The target was a bacterial polyketide cyclase/dehydrase/lipid transport protein.

Target sequence: MATHEARTLQISIQRSWRDVYDYASIPENLPEWASGLTSALQRSGDEWLADSPAGKLRLRFAPPNKLGVLDHWVITETGEKVYIPLRVVANGENSEVTFTLFRLPGMDDEKFTADAAWVMRDLQKLKDVLEVQLIE

Starting minibinder sequence: SREEDERRLAELFARLKRIVREGGDAEEAKRLIEEVEELAERIGMRFVRVFLLPYRRYVKANQ

The predicted pose of the binder on its target:
């Protein structure tokens, strides 16, 4: 397997890294900020089940940790496995969230740029949800 | 509406699944993939390109 081109995408969130982790590590919160899910998550053993326009998804999440690891895996109905490397670290009193995006096989630059934009849109939504909760 | 767009995406994926299951027209599958991508880009569906992988493989194998 060759190494795929990768980009690191990031966003600063004006909440402590613990606040960000505490929200984003809860699987039931994922549909509030991540695109592509059309249902609440339903626990099934060590996995979570959700609906999408493309069919049913199985999700797995990194175990609870003190390192800001928010990694999760999405398994599609057709058996594709997607690794979602998501991390939060302290940035002063606030946070930096990072997502590593990999180029899929056969993906041209336009499509890769579009995927990056979608990830940034989801990260912005995470930021918005967390920063609105501060106001309320 | 987002709900209408999501319903249309589900219809497109159902058609793609049928084409692959039945050995259908690869050019039709290619057109449906393009429509899925355009619609997903408009509404911001972040996993769509992964969901499309089996259909892209089908098109490549049958060109």

All structures and effects on binding described here were computed predictions, not measurements.

The first variant carried V50I in the binder's third helix, where the valine lay against target residues E80, V82 and L104. With this swap installed, the binder was predicted to be about equivalent, so the starting design remained the parent sequence. Isoleucine touched the same residues, and its extra carbon apparently added little.

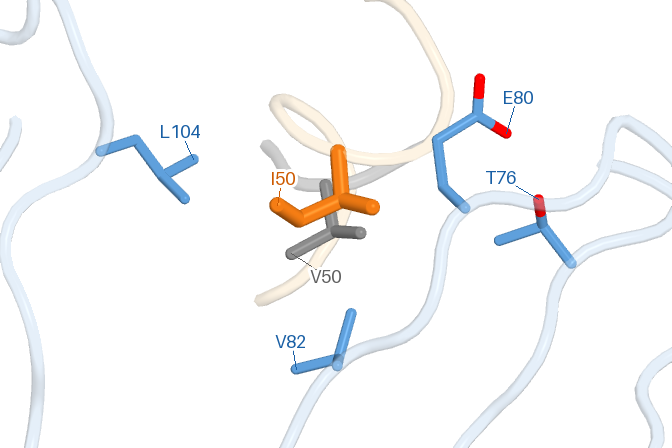
V50I is shown with the old side chain in gray, the new one in orange, and target residues T76, E80, V82 and L104 in blue. The close-ups each come from a single predicted structure, whose polar contacts are dashed; the text goes by what most predictions agree on, which may be fewer bonds.

F51I replaced a helix 3 phenylalanine that contacted the target's S52, A54, L57 and T76. Predicted affinity increased, and this variant became the parent sequence. Isoleucine kept only A54 and T76, while binder R2 gained a hydrogen bond to the backbone of target S35. A smaller hydrophobic side chain may have let the binder settle more comfortably.

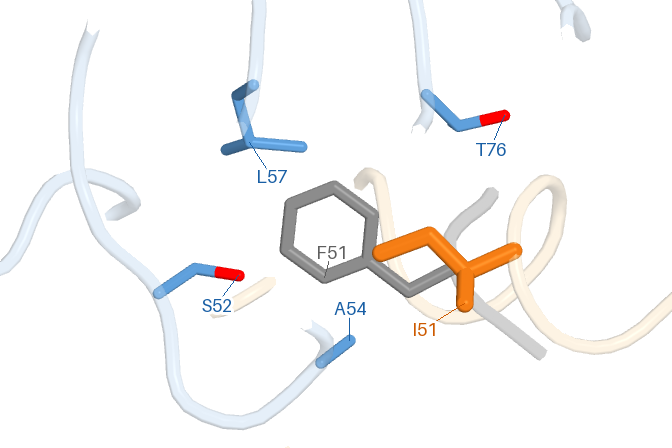
F51I is shown with target residues S52, A54, L57 and T76.

R57H changed a helix 3 arginine that formed a salt bridge with target E80. The swap made the binder bind worse in the prediction and was dropped. Histidine made no stable contact with the target, probably because it is too short, and too seldom charged, to pair with that glutamate.

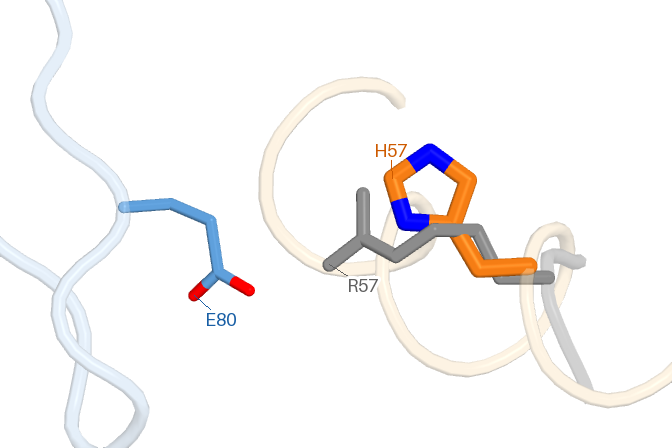
R57H is shown with target residue E80.

In helix 1, L9Y replaced a leucine that rested on target P53. The predicted binding outlook was negative, and leucine stayed. Tyrosine reached both P53 and A54, but binder R2 and K17 lost their hydrogen bonds to the target backbone. The larger ring may have nudged the helix out of position.

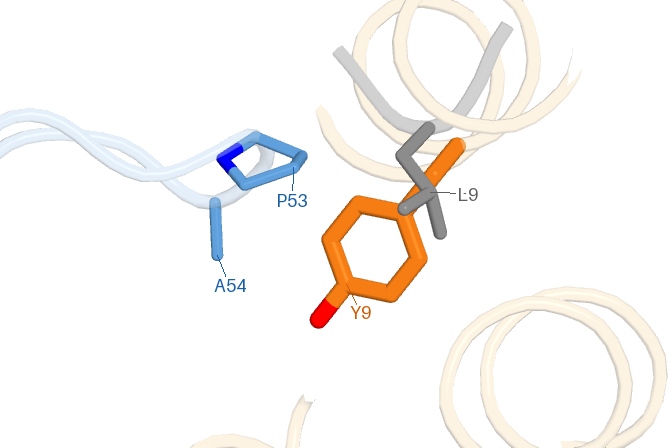
L9Y is shown with target residues P53 and A54.

F13M, also in helix 1, exchanged a phenylalanine that touched target A54. Judged against the parent sequence, this variant's modelled hold was firmer, and the swap was carried forward. Methionine kept the A54 contact, binder L9 now reached A54 too, and binder R46 gained a salt bridge with target D115. A flexible chain plausibly fitted this target loop better than a rigid ring.

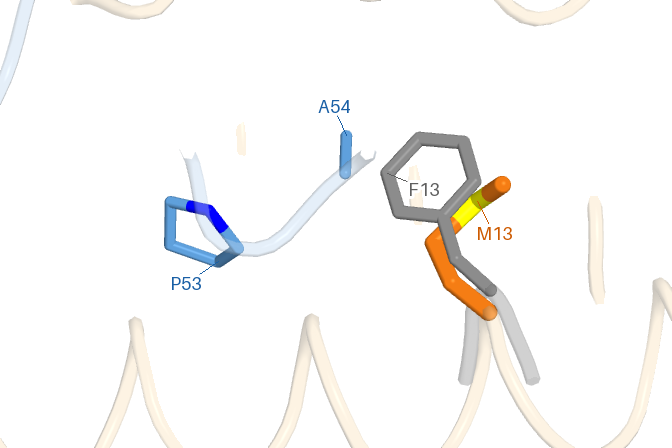
F13M is shown with target residues P53 and A54.

R49Y replaced a helix 3 arginine that lay against target M107, close to the likewise positive target K111. The resulting binder was predicted to be superior and became the parent sequence. Tyrosine packed against both residues, and binder E37 also came into contact with K111. The likely reason was that a neutral side chain could sit along the lysine without being repelled.

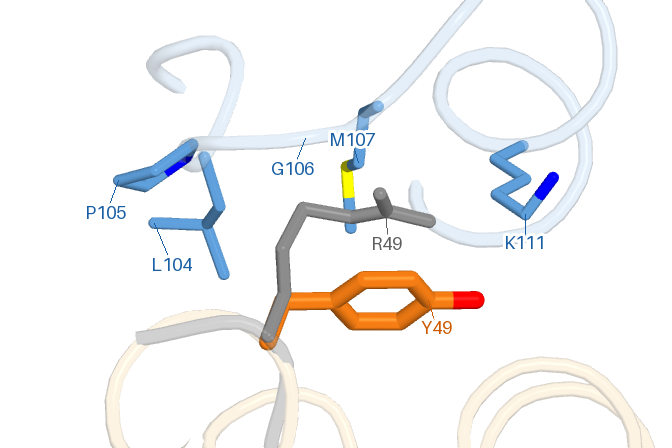
R49Y is shown with target residues including M107 and K111.

R46V removed a helix 3 arginine that touched the target's L104, D115 and V119 and formed a salt bridge with D115. Computed affinity fell sharply relative to the parent sequence, which was kept. Valine only grazed target D115 and W118, suggesting that the short side chain had given up both the reach for packing and the charge pairing.

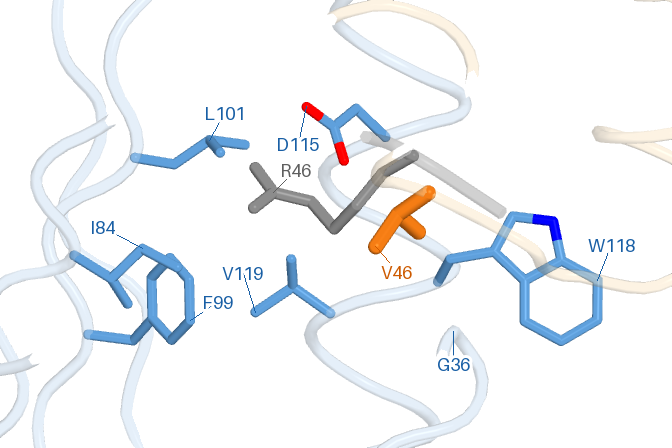
R46V is shown with target residues including D115, W118 and V119.

In helix 2, E37F replaced a glutamate that leaned on target K111. The swap was predicted to weaken binding and was not kept. Phenylalanine found no lasting partner, and binder A10 and M45 lost contact with target P53. An acidic residue probably suited the neighborhood of the lysine better than an aromatic ring did.

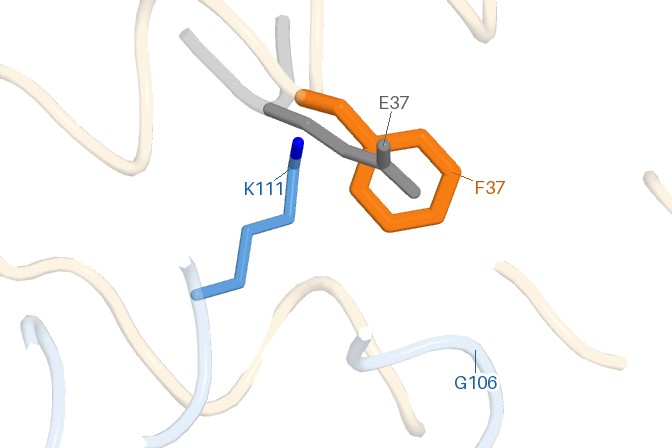
E37F is shown with target residues G106 and K111.

K17L changed a helix 1 lysine that only brushed the target's A54 and E77. The computed outlook for binding was strongly negative, so lysine remained. Leucine had no steady contact, and binder M45, R46 and F47 each lost some packing. Losing a positive charge near E77 may have mattered, since the two formed a salt bridge in several other variants, but the lysine's light contacts did not explain so large a drop.

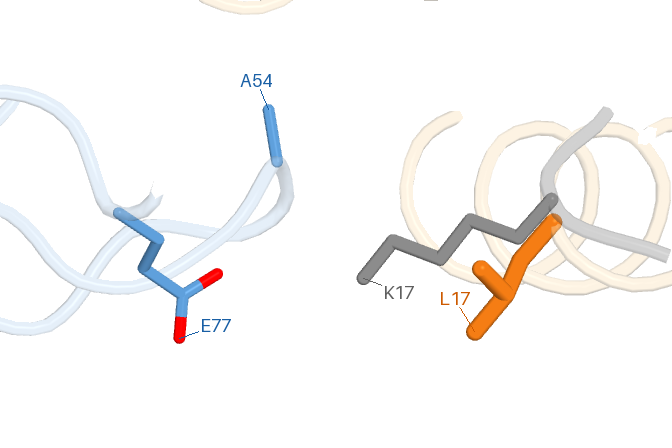
K17L is shown with target residues A54 and E77.

P54Q exchanged a helix 3 proline that sat against target T78. The variant's predicted hold was neither appreciably firmer nor looser, and the parent sequence stood. Glutamine touched T78 as well, so this contact did not seem to require the proline ring.

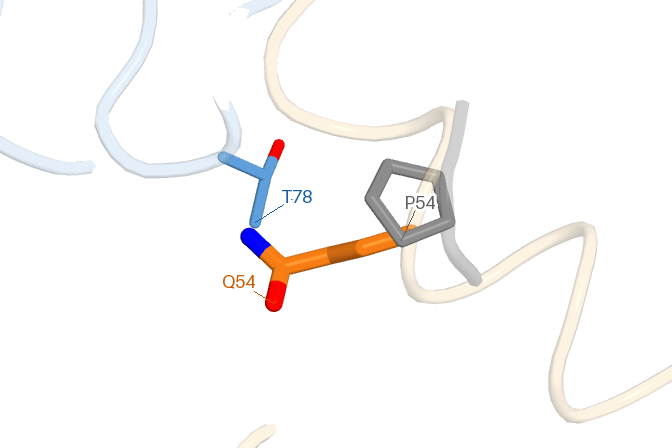
P54Q is shown with target residue T78.

L53I altered the adjacent leucine, which contacted the target's E80 and P105. With isoleucine in place, the binder was expected to be roughly equivalent, and the swap was not adopted. Both contacts persisted. Binder R56 gained a hydrogen bond to the P105 backbone while binder R57 lost its salt bridge with E80, changes that may have offset each other.

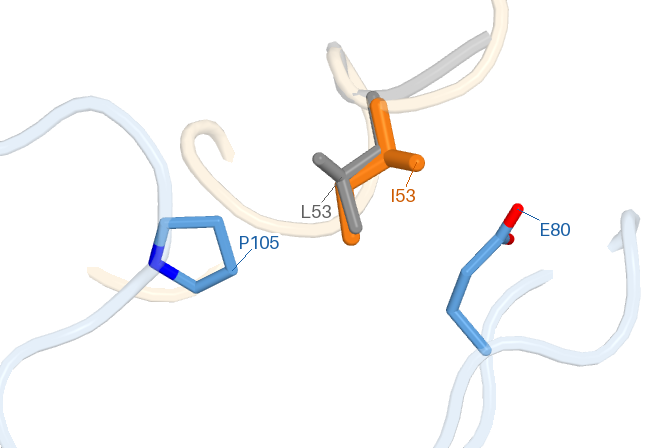
L53I is shown with target residues E80 and P105.

G44V added a side chain in the loop before helix 3, where glycine lightly touched the target's S35, G36 and W118. Modelled affinity decreased, and glycine was retained. Valine packed against W118, but binder E41 lost a backbone hydrogen bond with that residue, and binder E37 left target K111. A branched residue may have strained a turn that glycine made easily.

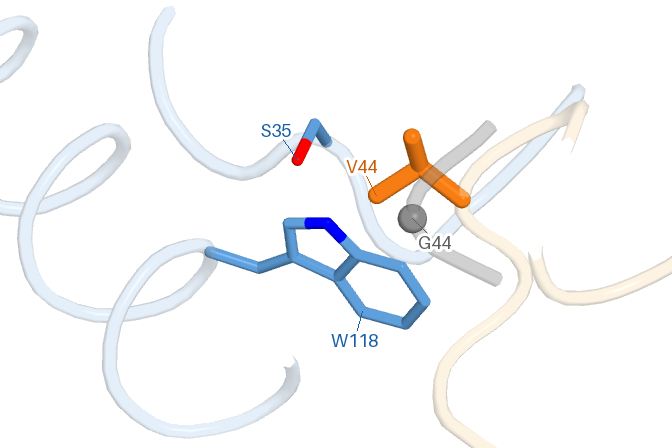
G44V is shown with target residues S35 and W118.

R46E reversed the charge of the helix 3 arginine that paired with target D115 and touched target L104 and V119. In the prediction this made the binder bind worse, and the parent sequence was unchanged. Glutamate lay against target M107 and D115 with no salt bridge. The loss was milder than with valine, perhaps because the longer chain preserved some packing, so charge alone was unlikely to explain this position.

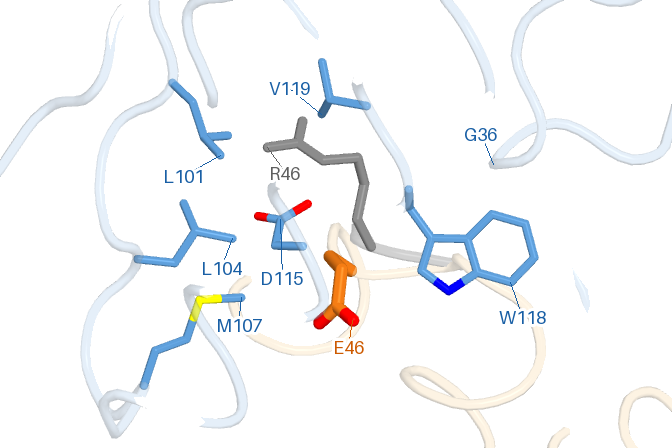
R46E is shown with target residues including L104, M107, D115 and V119.

I51W put tryptophan in helix 3, where isoleucine now contacted the target's A54, L57 and T76. The predicted binding outlook was very poor, and the swap was discarded. Tryptophan touched the same residues, but binder A10, M45 and R46 each lost packing elsewhere. Together with the phenylalanine result, this suggested a site where bulky rings disturb the surrounding interface.

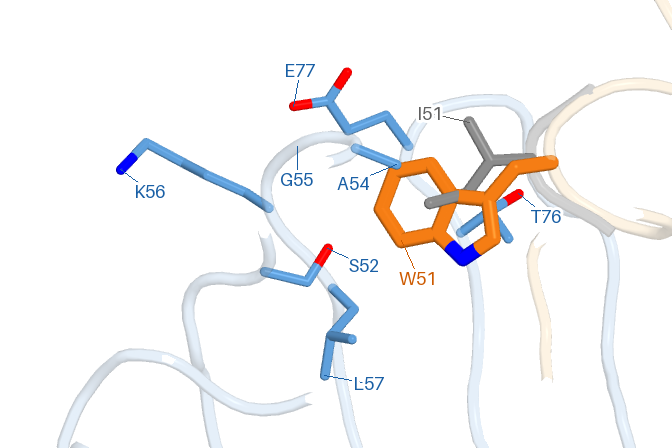
I51W is shown with target residues including A54, L57 and T76.

F47G removed a helix 3 ring that nestled among the target's G36, L37, L57, V74, V82 and I84. Compared with the parent sequence, the variant's computed hold was far looser, so phenylalanine stayed. Glycine made no consistent contact. It presumably left this hydrophobic pocket empty, and it may also have destabilized the helix.

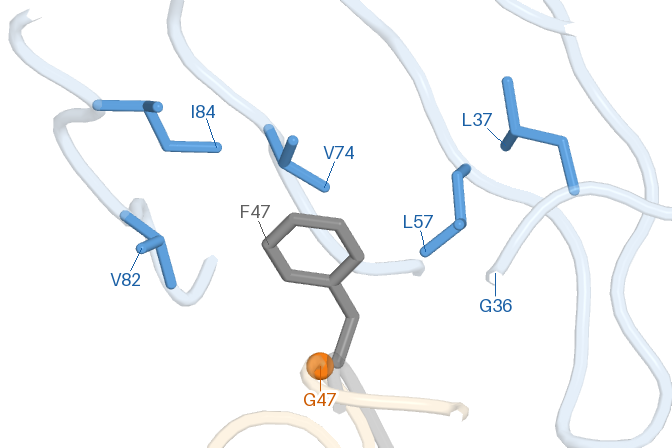
F47G is shown with target residues G36, L37, L57, V74, V82 and I84.

F47Y instead added a hydroxyl to the ring in that same pocket. This binder was predicted to be about equal to the parent sequence, which was retained. Tyrosine kept the ring's contacts except the one with target L37, consistent with a pocket that mainly needed filling and could tolerate the polar group.

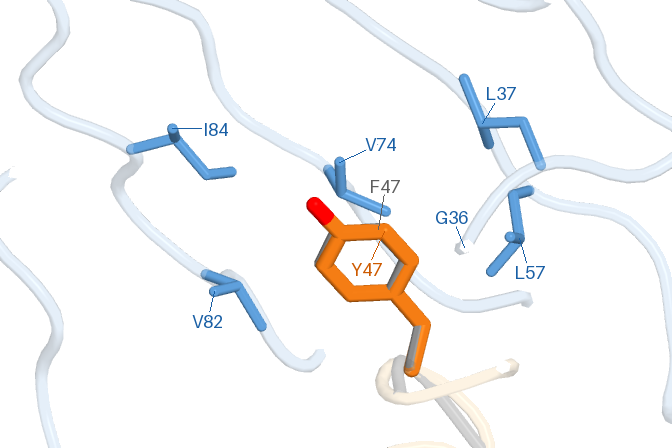
F47Y is shown with target residues G36, L37, L57, V74, V82 and I84.

Y49M replaced the helix 3 tyrosine lying against the target's M107 and K111. Predicted affinity was essentially maintained, and tyrosine stayed. Methionine kept both contacts and also reached target G106. This supported the idea that the earlier gain came from an uncharged side chain able to pack there, whether aromatic or not.

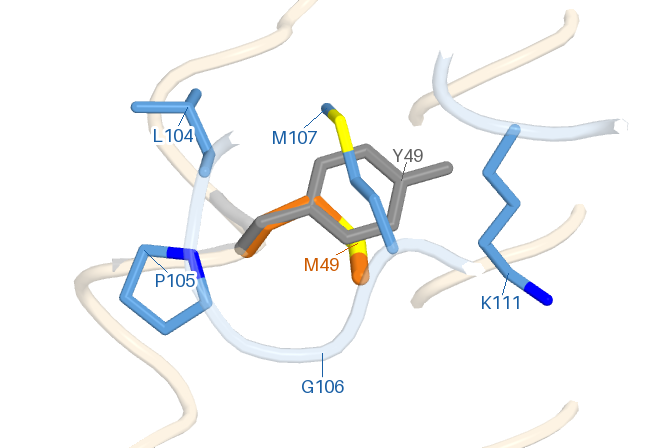
Y49M is shown with target residues including G106, M107 and K111.

The best design of the series combined F13M, R49Y and F51I. It was predicted to bind far better than the starting sequence, and its interface was modelled with confidence.

Final sequence: SREEDERRLAELMARLKRIVREGGDAEEAKRLIEEVEELAERIGMRFVYVILLPYRRYVKANQ

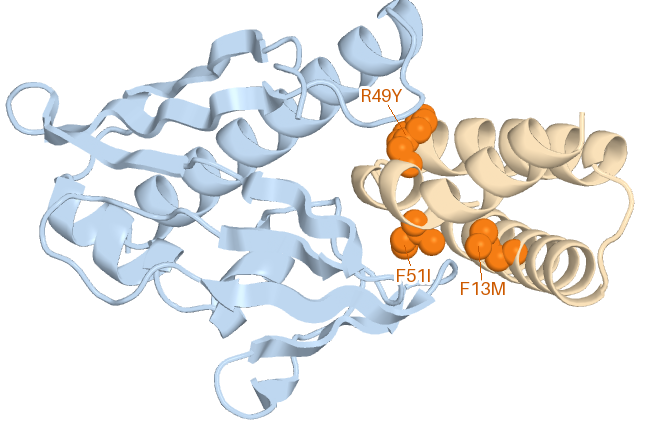
The final complex is shown with the target in pale blue, the binder in pale orange, and the side chains that differ from the start as orange spheres.

Against this target, the predictions favored an interface carried mainly by the binder's third helix. They called for an aromatic ring, phenylalanine or tyrosine, at position 47 to fill the pocket around target L57, V74, V82 and I84, and for arginine at 46 to pack against the target and pair with its D115. Position 51 did best with a modest hydrophobic residue such as isoleucine, and position 49 with uncharged tyrosine or methionine beside target M107 and K111. In helix 1, leucine at 9 and methionine at 13 suited the target's P53 and A54.

Around this core, the predictions favored keeping binder K17, E37 and R57 near the oppositely charged target residues E77, K111 and E80, respectively, along with glycine at binder position 44. Positions 50, 53 and 54 tolerated the swaps tried without benefiting. The changes to avoid were emptying the pocket at 47, shortening or reversing the charge of 46, placing a positive charge at 49, removing the flanking charges, and putting bulky rings at 9, 13 or 51.